Editing a nanobody against a molybdenum cofactor carrier

The target was a molybdenum cofactor carrier from Geobacteraceae.

Target sequence: MMLKKVISGGQTGVDRAGLDAAMDAGIPVGGCCPKGRKSEDGTIPDIYPLQELSTTQYHIRTEKNVVESDGTLILNKGPLTQGTKATYEYTQQHHKAYLIVQLDAEQMIDPAQVVRWIEGQQIRVLNVAGPRESKFPEGIYREASLYLGKVFSMLKEDH

Starting nanobody, numbered sequentially along the chain: QVQLQESGGGLVQPGGSLRLSCAASGSISSGTIIGWYRQAPGKQREQVATISGDPSIEYADSVKGRFTISRDNAKNTVYLQMNSLKPEDTAVYYCNALDLRRRAPGRGSWGQGTQVTVSS

A model of the two together, with the target as the first chain:
């Protein structure tokens, strides 16, 4: 398996789902978080091996995770807004590989297509991004966890 | 499980004000995110404002500068002060409480909703 590490900012929702799904699949995790290990549900639990930055600003952490990855996978619902839009904009500014999976699309990109993208881009460090849980309280964490579980399971099965 | 009851909705003219209340019964932890969401007829429910345990407050762009979310922990109540109301603010407003500690599987608790109508 070429994928060596999954990183995120440790925020609720898609960020946390990326870390949890990777850990469940036995994939090393990491990434950067703001000073104080900030997230909307309080302090990010110590079980997530994130590098704490010297700034409290989410957007600086977001940019660093984009730049320090080989590619960014965005799981999104509705329009790109807030931190998820910022992630997309940073991938454009820094010319980094990205893929947007629109979870509410009629023809959603399936997990096998994500696996082919990871392999085709030779991604060793994958950044996972998307909305925080409060944006979609019906359960974007659960949706993202199920989706990423399939992606990571397929990556492991090829080996 | 937390039960939520919204109140304070009503009919108001453009430019008017309303204060919504979300009273919680049961225990609310410091890690709980409490938010206001709204749904206009024929539209998807959208986030309006949230207040988190890492005392951060988020607003939808369409309400920034006009709406203020606040919390009274002694009363177990979250408020939404809505000023400079516009016809596009017309919706059913819902309160939601999310406890997301440790990959919590649960969806948030929702109230029954309170109607806000802004019409001349």
């Amino acid at each position: 398996m070429m994928l060596k590490k999954v990183i995120s900012g440790g925020q609720t929702g898609v960020d946390r789902a990326g870390l949890d799904a990777a850990m469940d699949a036995g994939i090393p995790v990491g990434g950067c978080c703001p000073k104080g290990r900030k997230s909307e549900d309080g302090t990010i639990p110590d079980i997530y091996p994130l590098q704490e930055l010297s700034t409290t600003q989410y957007h600086i952490r977001t940019e660093k995770n984009v730049v320090e990855s080989d590619g960014t996978l965005i799981l999104n619902k509705g329009p790109l807004t807030q931190g998820t839009k910022a992630t997309y904009e940073y991938t454009q500014q820094h010319h980094k590989a990205y893929l947007i999976v629109q979870l509410d699309a009629e023809q959603m990109i399936d997990p096998a297509q994500v696996v082919r993208w990871i392999e085709g881009q030779q991604i060793r460090v994958l950044n996972v991004a998307g909305p925080r849980e409060s944006k979609f309280p019906e359960g974007i964490y659960r949706e993202a966890s199920l989706y990423l579980g399939k992606v990571f399971s397929m990556l492991k099965e090829d080996h | 499980q937390v039960q939520l009851q919204e109140s304070g909705g009503g009919l108001v003219q453009p430019g008017g004000s309303l204060r919504l209340s979300c009273a919680a019964s049961g225990s609310i932890s410091s890690g709980t995110i409490i938010g206001w969401y709204r749904q206009a007829p024929g539209k998807q429910r959208e986030q309006v404002a949230t207040i988190s345990g890492d005392p951060s407050i988020e607003y939808a762009d369409s309400v920034k500068g006009r709406f203020t979310i606040s919390r009274d922990n002694a009363k177990n109540t979250v408020y939404l002060q809505m000023n400079s109301l516009k016809p596009e603010d017309t919706a059913v407003y819902y309160c939601n409480a999310l406890d997301l500690r440790r990959r919590a599987p649960g969806r948030g608790s929702w109230g029954q909703g309170t109607q806000v109508t802004v019409s001349s």

Every structure and every verdict on binding here came from a computed prediction, not a measurement.

The first trial made I33R/L100Y/G108S, and this variant was predicted to bind worse than the starting design, which remained the template. The binder's I33, in CDR1, had rested against target E40, while L100, in CDR3, lay against target T12, D41 and E133. G108 had no regular partner. The variant could not be placed reliably on the target, and no single edit could be blamed.

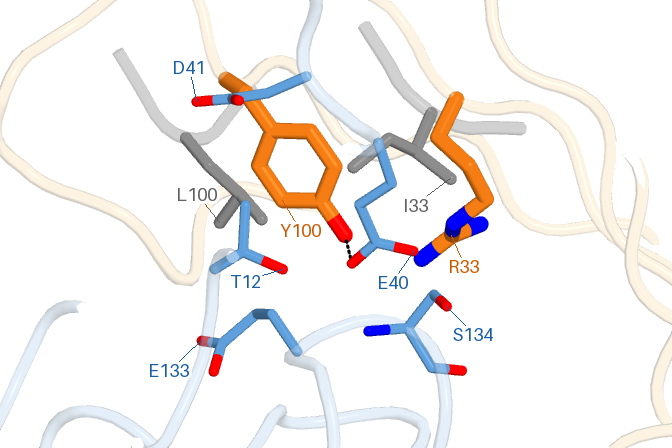
L100Y and I33R, with old side chains gray, new ones orange, and target T12, E40, D41, E133 and S134 blue. These views use one predicted model apiece and draw its polar contacts as dashes; the text counts only contacts that most of the models share.

The predicted effect of A104R, in CDR3, was stronger binding. Alanine had made no lasting contact, whereas arginine reached target D20 and Y141 and formed a salt bridge with D24. The binder's R103 also gained a hydrogen bond to target Y48. A long, positive side chain seemed to suit this acidic stretch of helix, and the edit was kept.

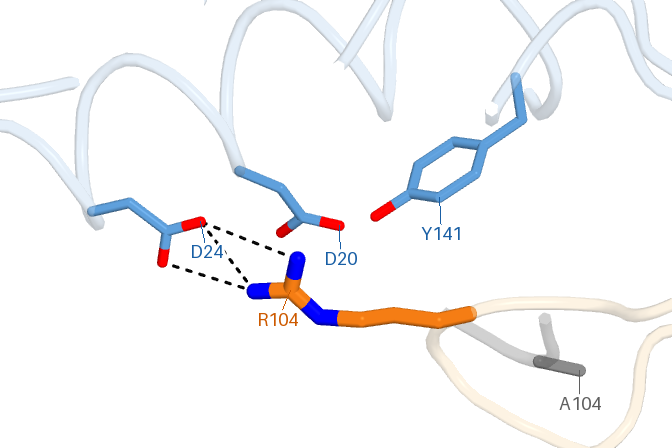
A104R with target D20, D24 and Y141.

I33V was compared with the new template, and its modelled binding was judged equivalent. Valine, one carbon smaller than isoleucine, still sat against target E40. The template kept I33.

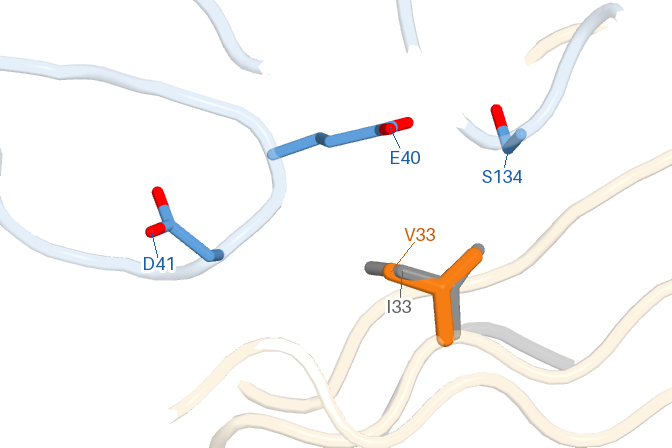
I33V with target E40, D41 and S134.

With E58D, in the binder's CDR2, predicted binding was about the same. The shorter acid preserved the salt bridge to target R132, added another to K135 and hydrogen-bonded to Q82. Elsewhere, binder Q47 gained a hydrogen bond to target K135, while L100 lost touch with target E40. The exchange brought no clear benefit and was dropped.

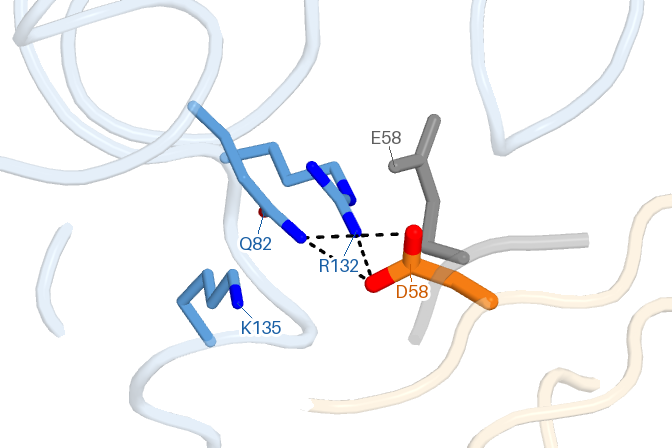
E58D with target Q82, R132 and K135.

The expected effect of I33K was far weaker binding. Lysine might have seemed a natural partner for target E40, but no dependable pose emerged, and the edit was discarded. Given the earlier valine and arginine variants, the position probably favored a compact, nonpolar side chain over a long, charged one.

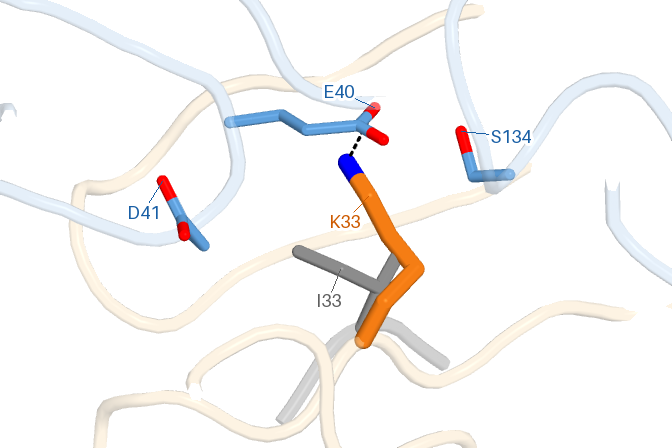
I33K with target E40, D41 and S134.

S56E, in CDR2, was weighed against the template, and its computed binding came out better. Serine had had no consistent partner. Glutamate leaned on target Y58, hydrogen-bonded to it and formed a salt bridge with target R132, so its extra reach and negative charge both plausibly helped. Binder Q47 and E58 also picked up contacts with target Q82. The edit joined the template.

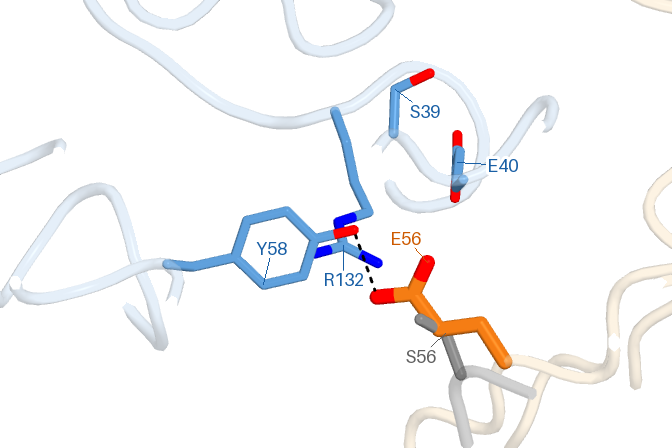
S56E with target S39, E40, Y58 and R132.

I33V came up again, now alongside E56, and was predicted to bind better. Either side chain touched target E40. The binder's E58 shifted its packing from target Q82 to R132, and L100 let go of target T12. These small changes did not clearly explain the gain, but valine was carried forward.

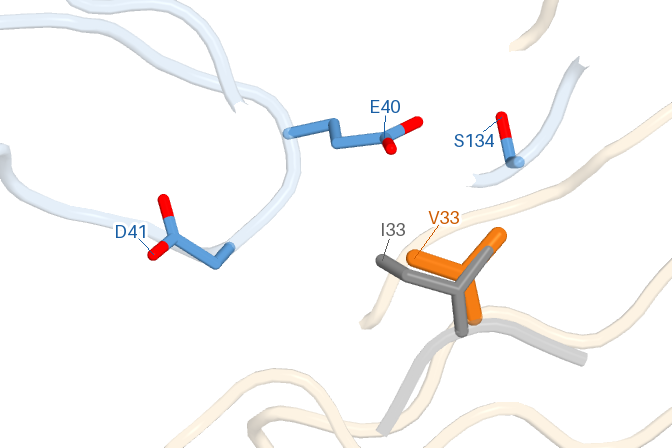
I33V with target E40, D41 and S134.

The modelled effect of R102I, in CDR3, was weaker binding, so R102 stayed. Neither residue held a steady contact, although packing against target D20 passed from binder R103 to R104. The contacts offered little explanation; removing the charge may have altered how the loop sat.

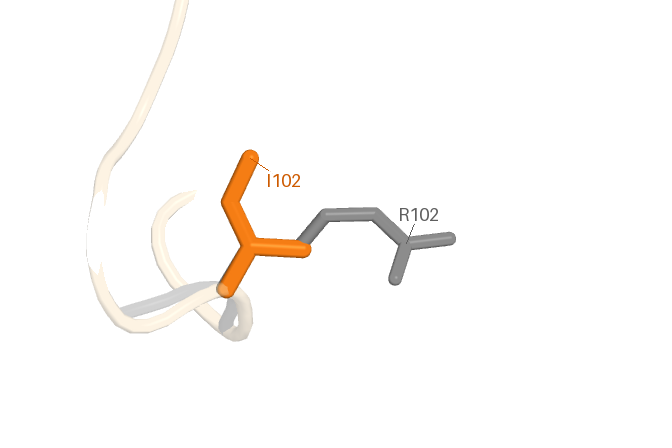
R102I, with no target residue close enough to draw.

Set against the template, Y59I/L100I/R103I was judged far worse in predicted binding and was dropped. Binder position 59 kept its hydrogen bond to target Q82, which used the binder's backbone. I100 retained leucine's partners and added target T12, and binder R45 gained a salt bridge to target E138. However, I103 lost arginine's salt bridge to target D20, its hydrogen bond to Y48 and its packing against D20 and I47. That loss was the likeliest cause, though the trial did not isolate it.

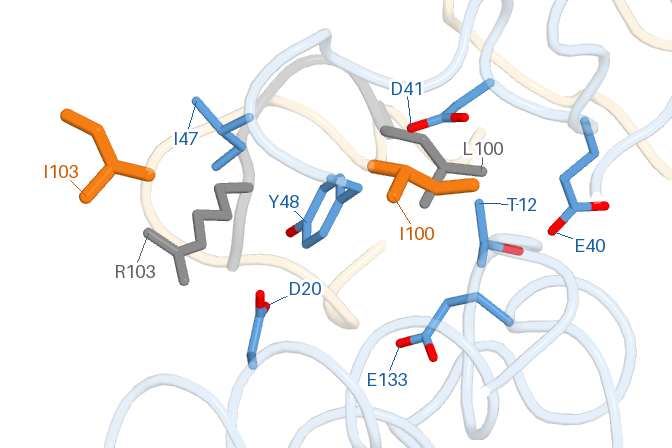
L100I and R103I with target T12, D20, E40, D41, I47, Y48 and E133.

As for S52T, in CDR2, the variant was expected to bind about the same. Serine had only grazed target E40, and threonine, with its extra methyl group, settled against it. Meanwhile, binder E56 traded its salt bridge with target R132 for one with K38. The template was unchanged.

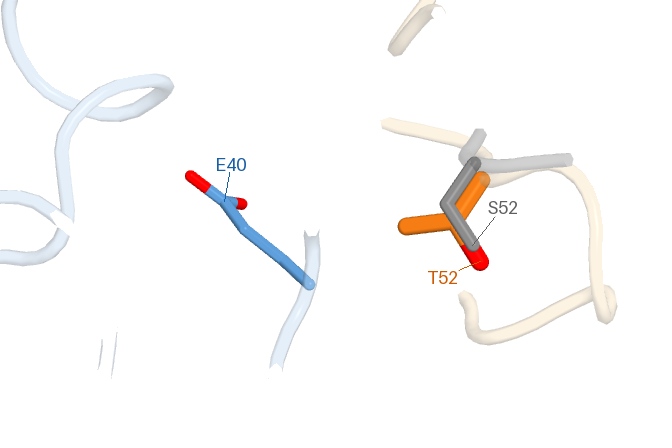
S52T with target E40.

The computed effect of S52T/P55G/G108N was stronger binding, and all three edits were kept. T52 again met target E40, with the same switch of partners at binder E56, and position 55 still had no stable contact. Where G108 had brushed target P137, asparagine lay against the proline and hydrogen-bonded to its backbone. Binder R45 and R103 gained salt bridges to target E138 and D24, respectively, while binder N96 and P105 lost some packing. Since S52T alone had been neutral, N108 was a plausible contributor, but so was greater flexibility at G55.

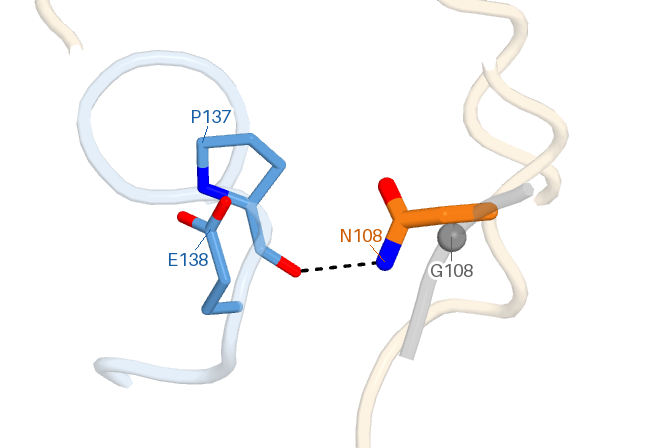
G108N with target P137 and E138.

R102I was tried on this template, and its predicted binding was judged equivalent. Arginine's contact with target P45 disappeared, as did the salt bridges from binder R45 to target E138 and from binder R103 to target D20. A new bridge from binder R107 to target E133 may have compensated. R102 stayed.

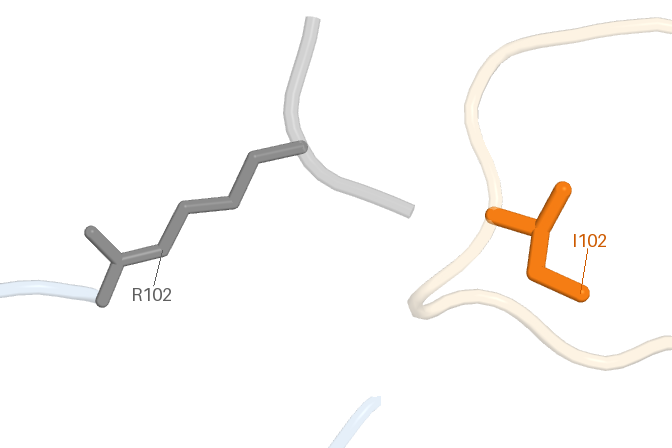
R102I, with the old binder laid onto the new pose and no target residue close enough to draw.

Next came G31N/E56Y/L98Y, which was predicted to bind far worse and was discarded. G31 had only skimmed target D41, but E56 had held target K38 and Y58, and L98 had nestled against target E133, S134 and P137. Losing the acid or crowding the leucine's site with an aromatic ring could each have hurt. The variant had no trustworthy pose to help tell the edits apart.

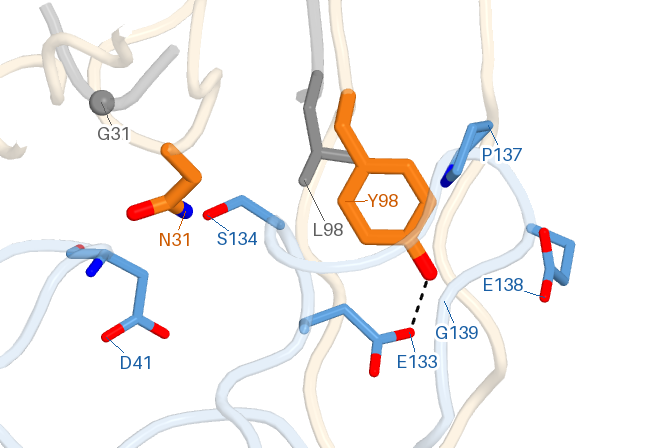
L98Y and G31N with target D41, E133, S134, P137, E138 and G139.

The expected effect of L100V was stronger binding. Leucine had touched target E40, D41 and E133, whereas valine sat against T12 and D41. The backbone of binder G106 gained a hydrogen bond to target E133, suggesting that the shorter side chain left room for the loop to approach. V100 entered the template.

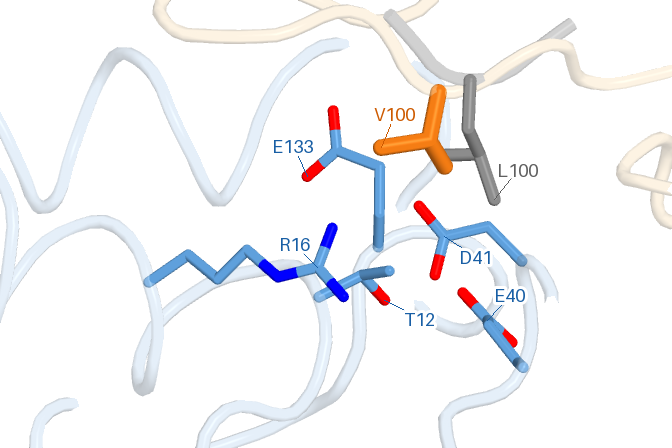
L100V with target T12, R16, E40, D41 and E133.

Beside that template, the modelled binding of G31S/E58D/V100L was rated far worse, and the edits were dropped. S31 hardly reached target D41, and D58 only grazed target R132, on which glutamate had rested. Leucine returned to its old partners, and the hydrogen bond from binder G106 vanished. Undoing L100V probably accounted for part of the decline, though perhaps not all.

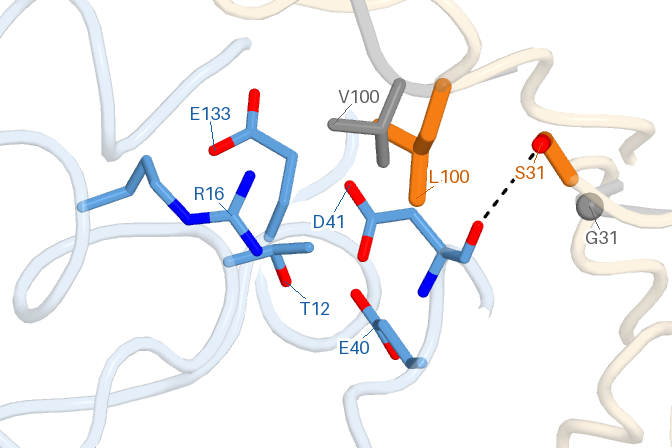
V100L and G31S with target T12, R16, E40, D41 and E133.

For V100R/R103F/G106Y, the prediction was far worse binding. R100 formed a salt bridge with target D41 and hydrogen bonds to the target backbone, while Y106 spread across target T12, D41, E133 and Y141. But F103 lost arginine's hold on target D20 and D24, and binder E58 and Y59 lost their contacts with target R132 and Q82. The lost charge, a shift caused by the added bulk, or both may have outweighed the new contacts. The template stood.

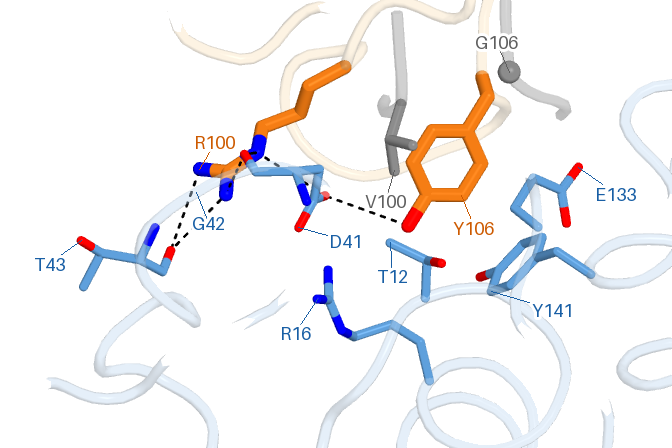
V100R and G106Y with target T12, R16, D41, G42, T43, E133 and Y141.

With G31S alone, computed binding became neither stronger nor weaker. Serine made fuller contact with target D41 than glycine had, and packing against target P137 passed from binder N108 to R45. The position seemed to tolerate a small side chain without profiting from it, and G31 stayed.

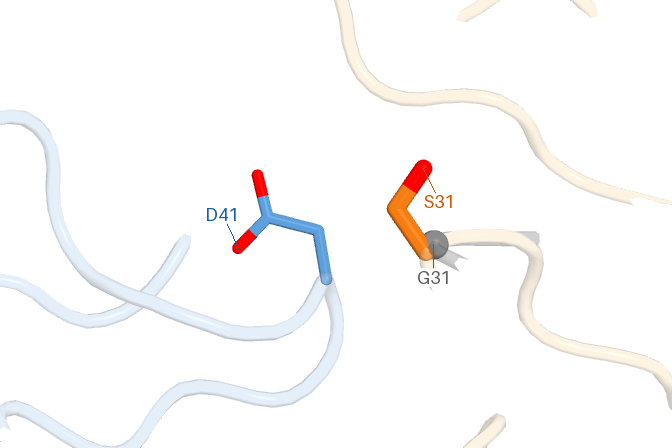
G31S with target D41.

The best design overall carried I33V/S52T/P55G/S56E/L100V/A104R/G108N. It was predicted to bind far better than the starting nanobody, with a confidently modelled interface.

Final sequence: QVQLQESGGGLVQPGGSLRLSCAASGSISSGTVIGWYRQAPGKQREQVATITGDGEIEYADSVKGRFTISRDNAKNTVYLQMNSLKPEDTAVYYCNALDVRRRRPGRNSWGQGTQVTVSS

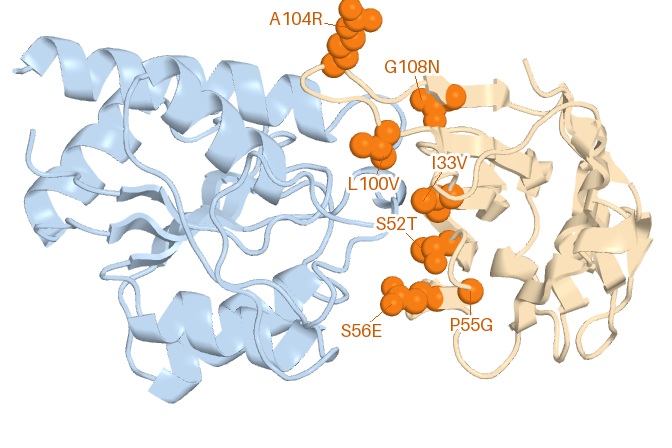
The final complex, with the target pale blue, the binder pale orange and the side chains that differ from the start as orange spheres.

The predictions favored compact side chains against the target's E40 and D41 loop, supplied by binder V33, T52 and V100. Along the target stretch from E133 to E138, the best design used the nonpolar surfaces of binder L98 and W110, hydrogen bonds from Y37, Q47, N108 and the G106 backbone, and a salt bridge from R45. Several of these were framework residues that were never varied.

The predictions also favored charge in particular places. An acid suited binder position 56, facing target K38 and Y58, while binder E58 rested on target R132 and the Y59 backbone held target Q82. Arginines suited binder positions 103 and 104, near target D20 and D24, although R104's early contacts did not persist in the final model.

The clearest things to avoid were lysine at binder position 33, despite the acid nearby, and a return to leucine at 100. Replacing R103 with a hydrophobic residue, or putting bulky side chains at 98, 100 or 106, also accompanied weaker predicted binding, though only ever in combination with other edits.